Student: The target is a DUF4440 domain-containing protein from Marivirga: MKAIILMLGLFLHSDSMNSVENQMILQEVLNIEEFKQYISKNPRFVGSQNPQIILLSHEMIDKSAKLEINQIPIKIVDSETAKVNEKIFFIEIQSFKIRNKKASLSLNYKNARLYFEENKRITMVADLKKVDGEWLISQYEVKEISISD

The starting antibody Fv, numbered sequentially along each chain: VH: EVQLQESGPSLVKPSQTLSLTCSVTGDSIDFGAWSWIRKFPGNKLEYMGYISYWFGPKYHPSLKSRISITRDTSKNQYYLQLNSVTTEDTATYYCASNDDEVWGAGTTVTVSS VL: DIVLTQSPATLSVTPGDSVSLSCRASQSVDYFLHWYQQKSHESPRLLIKYHKFRSSGIPSRFSGSGSGTDFTLSINSVETEDFGMYFCQQQRGNFFTFGGGTKLEIK

Here is the predicted structure of the unmutated complex.
Amino acid sequence: MKAIILMLGLFLHSDSMNSVENQMILQEVLNIEEFKQYISKNPRFVGSQNPQIILLSHEMIDKSAKLEINQIPIKIVDSETAKVNEKIFFIEIQSFKIRNKKASLSLNYKNARLYFEENKRITMVADLKKVDGEWLISQYEVKEISISD
Amino acid sequence: EVQLQESGPSLVKPSQTLSLTCSVTGDSIDFGAWSWIRKFPGNKLEYMGYISYWFGPKYHPSLKSRISITRDTSKNQYYLQLNSVTTEDTATYYCASNDDEVWGAGTTVTVSS
Amino acid sequence: DIVLTQSPATLSVTPGDSVSLSCRASQSVDYFLHWYQQKSHESPRLLIKYHKFRSSGIPSRFSGSGSGTDFTLSINSVETEDFGMYFCQQQRGNFFTFGGGTKLEIK
């Protein structure tokens, strides 16, 4: 009885902490100022009554996760559905790794102006470290990358 | 508990290549950033460079033409090579972990004829 | 290249004094600034990471403040074990750099 309860407690605690922790890590990366500037300068959001940022679904992020950029809420959308519609602009997680107190992320952002006018997308890579219970960016790089034809 | 240990020669002749090894236990070097730092006589520190998955290797510009930082994840070791050394490369060499929280004890390298 | 300028170069104090050490960056490093202590014959020891967070085991008399280009390490009531060298280090540029150091010595 006691051993089973301990096992269940560890299992449930670990799963809950992983889901919350993954959301905290991703939110910290989304808060990178150089990245947010691409969101704040997006004409789609200027004057919009109901702006929404699309994040493609990923196994590391719970679909019910509450995420935002500049107080604009993020909607998590199935990646297969979003990718067949060329008019959908989205953030896509390319890599998401966590080990101990370290995390590493790579994101792509399909931005409408860059995509159609310049054949570019935005790539962001970030490393994080957990310090006093908080995930902090330790290093990052935000780049406009030419889309290979 | 993460531990780093430098190994290599204590004496190198001018114009030769200095080669050092950092052996890491308690963490894997395939994740995060792993650094080489040196302290000169006179207590000046130089961040020589680091290697990481996304961003490295990266080197101090004054060393860029003669420094190499590499790794072997199967041995959990990473390496410093410094070519064409002079007496001005005499220093204590440290390896250090991600965000430089854990340091090796250092190895003193003298460059002398 | 991001140059870090530390001042003063030497600070002579009596145990019990409170002191502030300055680090100024040639361009913004946001919060990506760390403080190290190095005592004679020891490896450098990380004191403050990400401008204000004490590393594990660092006494509360050490605190960091500032952001952007101007940073301060404060030591409240200096103790005899605090004498030695103090370095700032930035982690924002294309490569990392140290400041020239401040020597904290007994008066």
């Amino acid at each position: 009885m006691k051993a089973i309860i301990l096992m269940l407690g560890l299992f449930l605690h670990s799963d809950s902490m992983n889901s919350v922790e993954n959301q905290m890590i991703l939110q910290e990366v989304l808060n990178i100022e150089e990245f947010k500037q691409y969101i704040s300068k997006n004409p789609r959001f200027v004057g919009s009554q109901n702006p929404q940022i699309i994040l493609l679904s990923h196994e590391m992020i719970d679909k019910s996760a509450k995420l935002e950029i500049n107080q604009i809420p993020i909607k998590i959308v199935d990646s297969e559905t979003a990718k067949v519609n060329e008019k959908i602009f989205f953030i896509e997680i390319q890599s998401f790794k966590i080990r101990n107190k370290k995390a590493s992320l790579s994101l792509n952002y399909k931005n409408a102006r860059l995509y159609f006018e310049e054949n570019k997308r935005i790539t962001m890579v970030a490393d994080l470290k957990k310090v006093d219970g908080e995930w902090l960016i330790s290093q990052y790089e935000v780049k406009e990358i030419s889309i290979s034809d | 508990e993460v531990q780093l240990q430098e190994s290599g020669p204590s004496l190198v002749k001018p114009s030769q290549t200095l080669s050092l090894t950092c052996s890491v236990t308690g963490d894997s070097i395939d994740f995060g950033a792993w650094s080489w730092i040196r302290k000169f006589p006179g207590n000046k520190l130089e961040y020589m460079g680091y290697i990481s998955y996304w961003f490295g290797p990266k080197y101090h510009p004054s060393l860029k033409s003669r420094i190499s930082i590499t790794r072997d994840t199967s041995k959990n070791q990473y390496y410093l090579q410094l070519n064409s050394v002079t007496t001005e490369d005499t220093a204590t060499y440290y390896c250090a972990s991600n965000d430089d929280e854990v340091w090796g004890a250092g190895t003193t390298v003298t460059v002398s004829s | 290249d991001i140059v870090l300028t530390q001042s003063p170069a030497t600070l002579s104090v009596t145990p019990g004094d409170s002191v502030s050490l300055s680090c100024r960056a040639s361009q913004s490093v946001d919060y990506f600034l760390h403080w190290y202590q190095q005592k004679s014959h020891e490896s450098p020891r990380l004191l403050i990471k990400y401008h204000k967070f004490r590393s594990s085991g660092i006494p509360s008399r050490f605190s960091g403040s500032g952001s952007g280009t101007d940073f301060t390490l404060s030591i409240n009531s200096v103790e005899t074990e605090d004498f030695g060298m103090y370095f700032c280090q930035q982690q924002r540029g294309n490569f990392f750099t140290f400041g020239g150091g401040t020597k904290l010595e007994i008066k």

Tutor: All structures and effects here come from computation, not experiment.

Student: Light F53, in CDR-L2, rests on target V131 and L136. Say whether F53V raises predicted binding.

Tutor: It doesn't; it lowers it sharply. No reliable pose emerges. Valine may be too short to cover that hydrophobic patch.

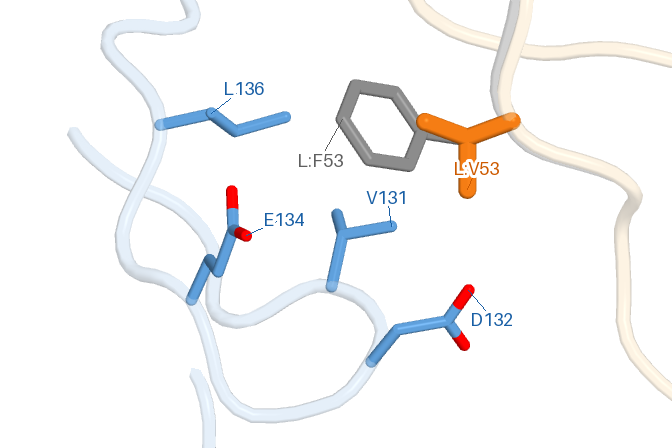
Light F53V overlaid on the earlier pose near target V131 and L136, with the old side chain gray, the new orange and target residues blue. In every panel, a dashed line is a polar contact in that particular model; the description keeps to bonds found in a majority of the models.

Student: In CDR-H1, heavy S28 hydrogen-bonds to target R99 through backbone, and heavy D30 salt-bridges it. Light R54 grazes target D132. Is predicted binding lower or higher after heavy S28N and D30S with light R54Y?

Tutor: Much lower, with no convincing placement. Losing the charge opposite R99 could matter, but the replacements can't be separated.

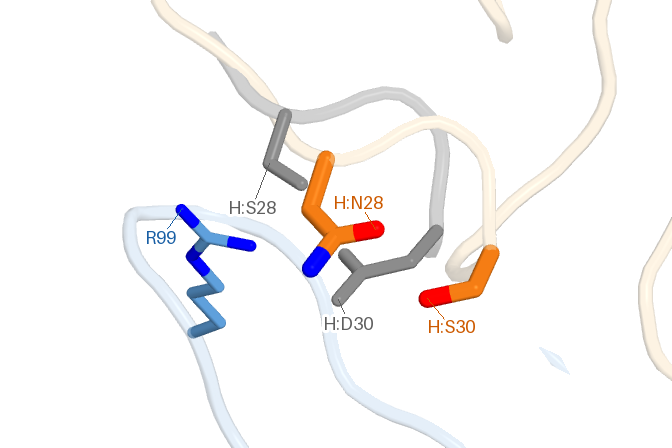
Heavy S28N and D30S beside target R99.

Student: Heavy D99, in CDR-H3, lies against target K129. True or false: D99H changes predicted binding very little.

Tutor: False; it deteriorates badly, and the pose becomes uncertain. A bulky ring may fit poorly beside that lysine.

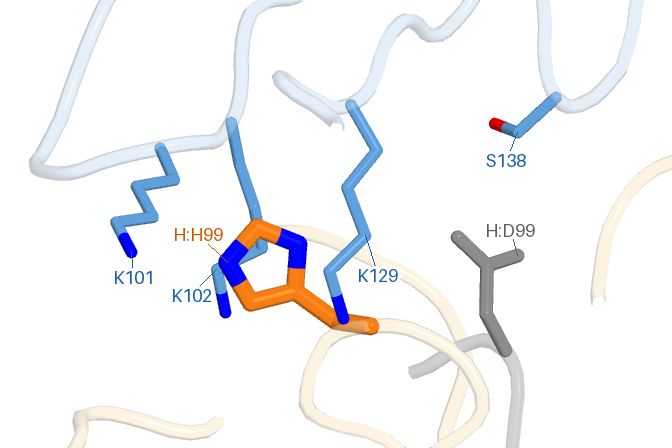
Heavy D99H overlaid on the earlier pose near target K102 and K129.

Student: Heavy F31 lies across target K97, R99 and K102 through S104, while light Y31 brushes target I137. Is heavy F31Y with light Y31R worth it?

Tutor: Probably not; binding is predicted to fall steeply. Without a trustworthy pose, I can't tell whether the added hydroxyl, the new charge or both are responsible.

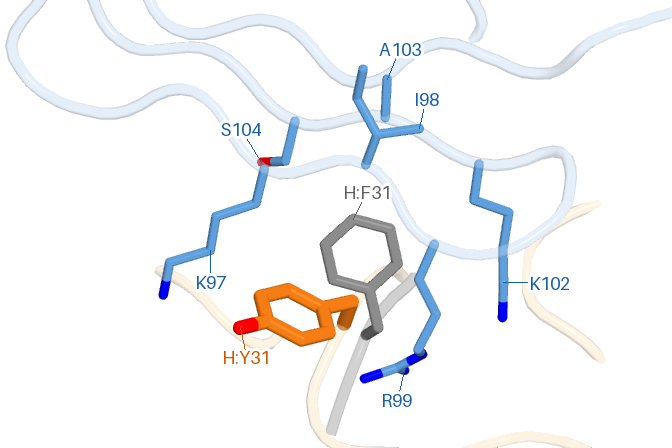
Heavy F31Y overlaid on the earlier pose near target K97, R99 and K102.

Student: Heavy Y50 touches and hydrogen-bonds target Q139; light R92 hydrogen-bonds target Y140. Say whether heavy Y50S with light R92E raises predicted binding.

Tutor: It doesn't; it lowers it greatly, leaving no dependable pose. Shortening one side chain and reversing the other's charge plausibly weakens the hold on that strand.

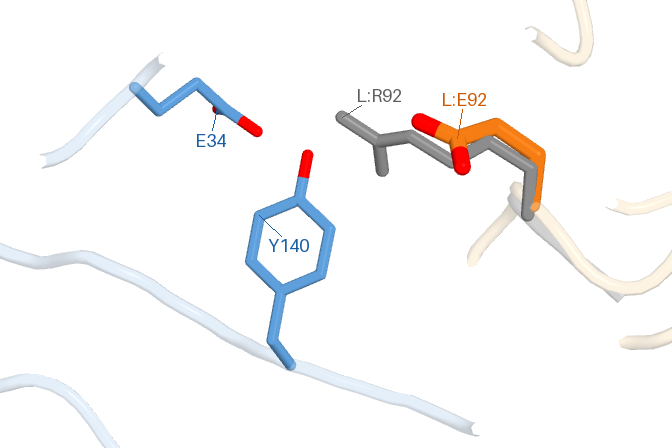
Light R92E overlaid on the earlier pose near target E34 and Y140.

Student: Heavy W54, in CDR-H2, covers target S95, S106 and V125 and hydrogen-bonds S104. Is predicted binding lower or higher after W54F?

Tutor: Higher, so this becomes the working design. Phenylalanine gives up the hydrogen bond but keeps the packing and extends it to target S104 and L105. Heavy Y53 also meets S104. The smaller ring probably sits more snugly against these strands.

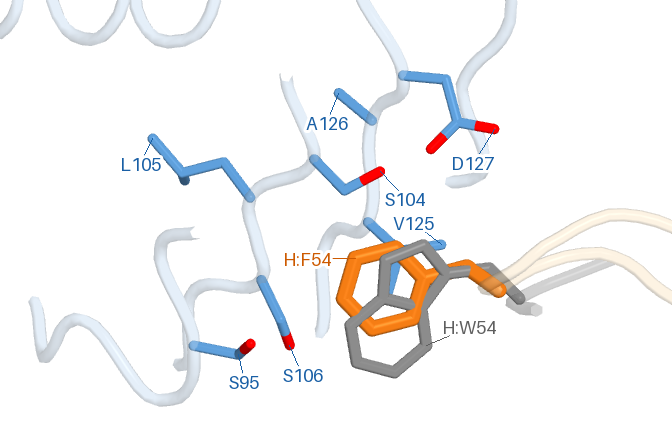
Heavy W54F among target S95, S104, L105, S106 and V125.

Student: Heavy D99 now also salt-bridges target K129. True or false: compared with the working design, D99V changes predicted binding very little.

Tutor: False; it deteriorates severely, with no credible pose. Valine can't form that salt bridge, which may matter in this setting.

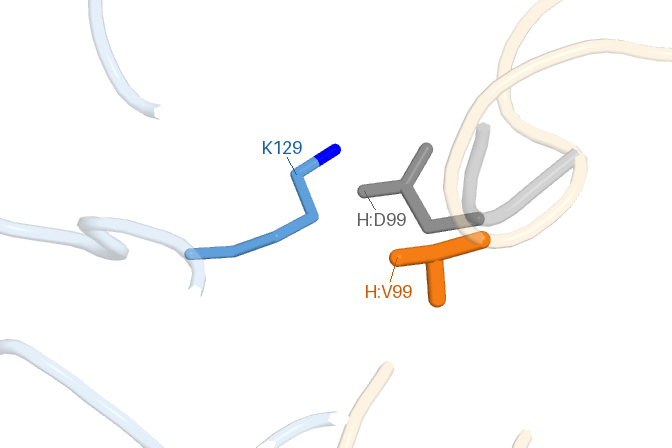
Heavy D99V overlaid on the earlier pose beside target K129.

Student: Heavy F55 spans target V125 through D127 and Q139 through E141. I'm thinking about heavy F55L together with D99V. Worth it?

Tutor: Probably, yes. A gain in binding is predicted, and both carry forward. Heavy L55 keeps target V125 and Q139 through E141, and heavy V99 leans on K129. Hydrogen bonds form from heavy S52 to target D127 and light Y50 to the target I137 backbone, while those from heavy S28 and Y50 disappear. Since D99V alone scores so poorly, leucine seems to make the difference, perhaps by letting the interface resettle.

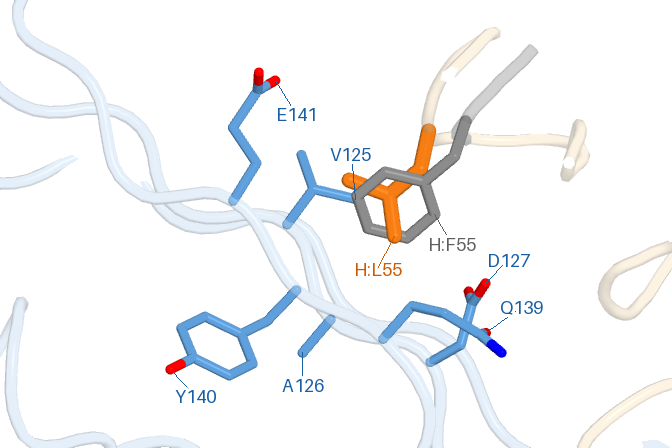
Heavy F55L near target V125, D127 and Q139 through E141.

Student: Light D30 has no steady partner, light F32 touches target I137, and light F53 covers target V131, D132 and L136. Say whether light D30S, F32N and F53H together raise predicted binding.

Tutor: They do, and all join the working design. Light S30 stays free, N32 hydrogen-bonds the target I137 backbone, and H53 hydrogen-bonds target D132 while still touching V131 and D132. Light Q91 loses its bond to target S138. Unlike valine, histidine keeps a ring at 53, and its polarity may suit the patch's acidic edge, but no single replacement can take the credit.

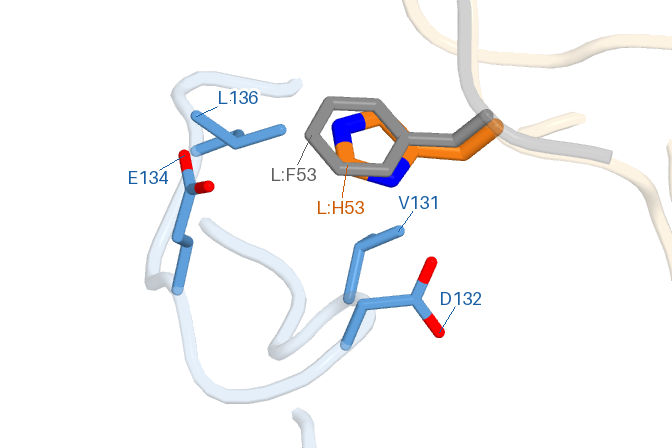
Light F53H beside target V131, D132 and L136.

Student: Heavy F31 still lies across target K97, R99 and K102 through S104. Is predicted binding lower or higher after F31R?

Tutor: Lower. Arginine puts positive charge near target R99, and the heavy D30 salt bridge and heavy S52 hydrogen bond vanish. Repulsion and lost ring packing are the likely causes.

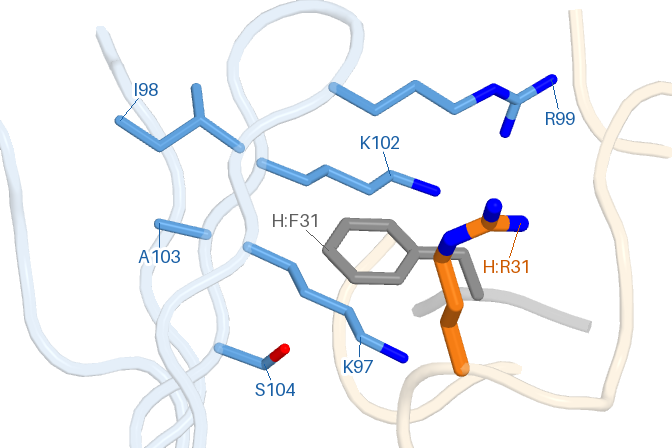
Heavy F31R among target K97, R99 and K102.

Student: Light Y31, in CDR-L1, now touches target L136 and hydrogen-bonds E28 and the I137 backbone. True or false: Y31H changes predicted binding very little.

Tutor: False; it deteriorates. Histidine makes no lasting contact, probably lacking tyrosine's reach. A new hydrogen bond from heavy Y53 to target K97 doesn't compensate.

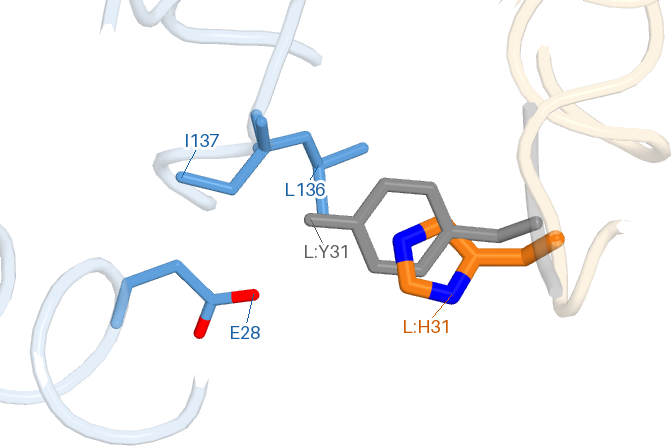
Light Y31H near target E28, L136 and I137.

Student: Heavy S52 hydrogen-bonds target D127. Is S52Q worth it?

Tutor: Not for binding; essentially no change is expected, so serine stays. Glutamine trades that bond for packing on target V125. Heavy D27 gains a salt bridge to target R99 and the light Q91 bond returns, while heavy Y50, Y53 and F54 lose some packing. These shifts apparently cancel.

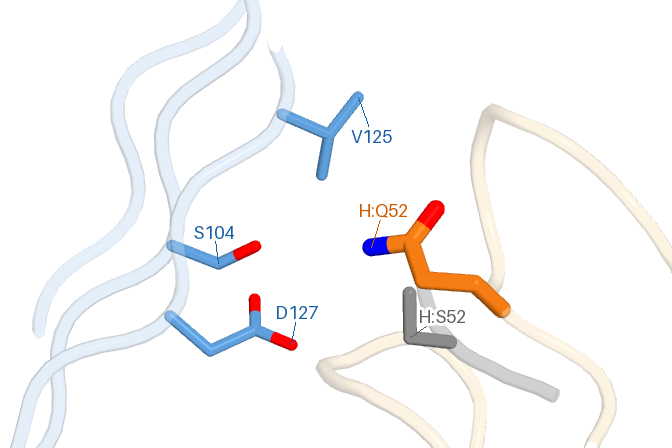
Heavy S52Q near target V125 and D127, with the old binder overlaid on the new pose.

Student: Heavy G32 just grazes target K102, and heavy K58 salt-bridges target E141. Say whether G32L with K58N raises predicted binding.

Tutor: It doesn't; it lowers it. Leucine reaches target K102 and D127, but asparagine finds no partner, and heavy S52 lets go of D127. The lost salt bridge, crowding by leucine or both could explain it.

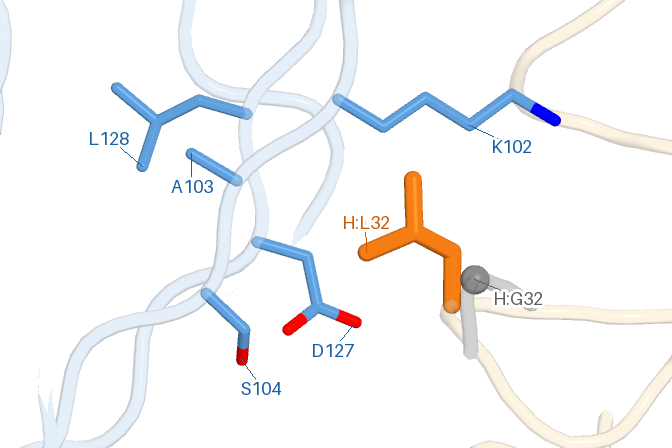
Heavy G32L near target K102 and D127.

Student: Heavy D30 salt-bridges target R99, heavy G32 skims K102, and light F96 skims Q139. Is predicted binding lower or higher after heavy D30E and G32S with light F96L?

Tutor: Lower. Glutamate keeps the charge yet loses the bridge, though heavy D27 picks up target R99. The serine and leucine make only glancing contacts. Aspartate's length may matter, but the contacts don't settle the cause.

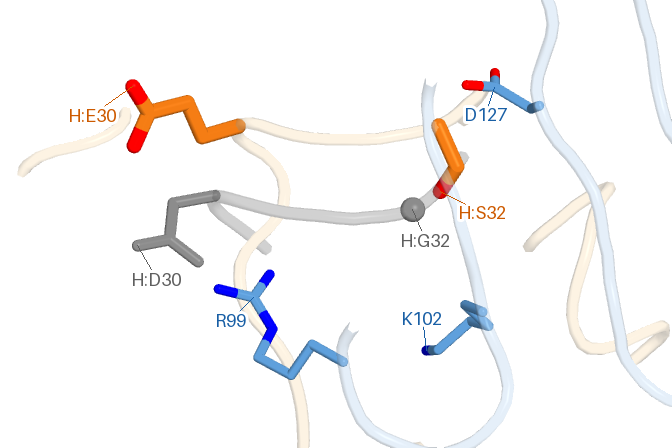
Heavy G32S and D30E near target R99, K102 and D127.

Student: Heavy N98, in CDR-H3, makes a backbone hydrogen bond with target K129. True or false: N98Y changes predicted binding very little.

Tutor: False; it deteriorates. Tyrosine lies against target D127 and S138, but the K129 bond goes, as does light Y50's packing on target I137. The large ring probably nudges the loop out of place.

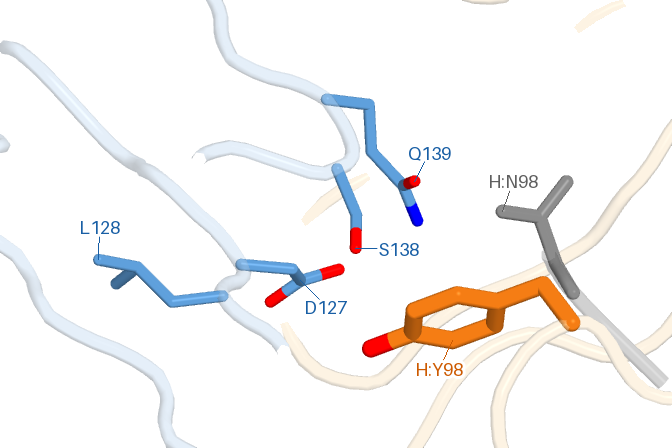
Heavy N98Y near target D127 and S138.

Student: Which design comes out best?

Tutor: The one with heavy W54F, F55L and D99V and light D30S, F32N and F53H. Its modelled interface is confident, and its predicted binding is far better than the start's: VH: EVQLQESGPSLVKPSQTLSLTCSVTGDSIDFGAWSWIRKFPGNKLEYMGYISYFLGPKYHPSLKSRISITRDTSKNQYYLQLNSVTTEDTATYYCASNVDEVWGAGTTVTVSS VL: DIVLTQSPATLSVTPGDSVSLSCRASQSVSYNLHWYQQKSHESPRLLIKYHKHRSSGIPSRFSGSGSGTDFTLSINSVETEDFGMYFCQQQRGNFFTFGGGTKLEIK

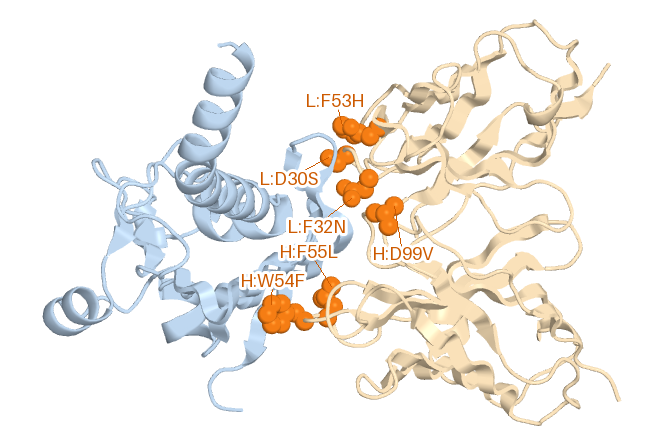
The final complex, with the target pale blue, the binder pale orange and side chains that differ from the start as orange spheres.

Student: What does this target want from a binder?

Tutor: The predictions favor moderately sized hydrophobic side chains on its strands: phenylalanine at heavy 54 over target S104 and V125, and leucine at heavy 55 over V125 and Y140. At the basic patch around target R99 and K102, they favor phenylalanine at heavy 31, flanked by heavy D27 and D30. Heavy N98 and E101 hold target K129, and heavy K58 pairs with E141.

On the light chain, they favor tyrosine at 31, reaching target E28 and I137, and a ring at 53 over target V131. Light N32 and H53 supply hydrogen bonds as part of a favorable group, while light Y50 and R92 hold target S138 and Y140.

They disfavor positive charge at heavy 31, bulky rings at heavy 98 or 99, histidine at light 31 and valine at light 53. Heavy 52 tolerates glutamine, but valine at heavy 99 is favored only alongside heavy L55, so judge each replacement in its context.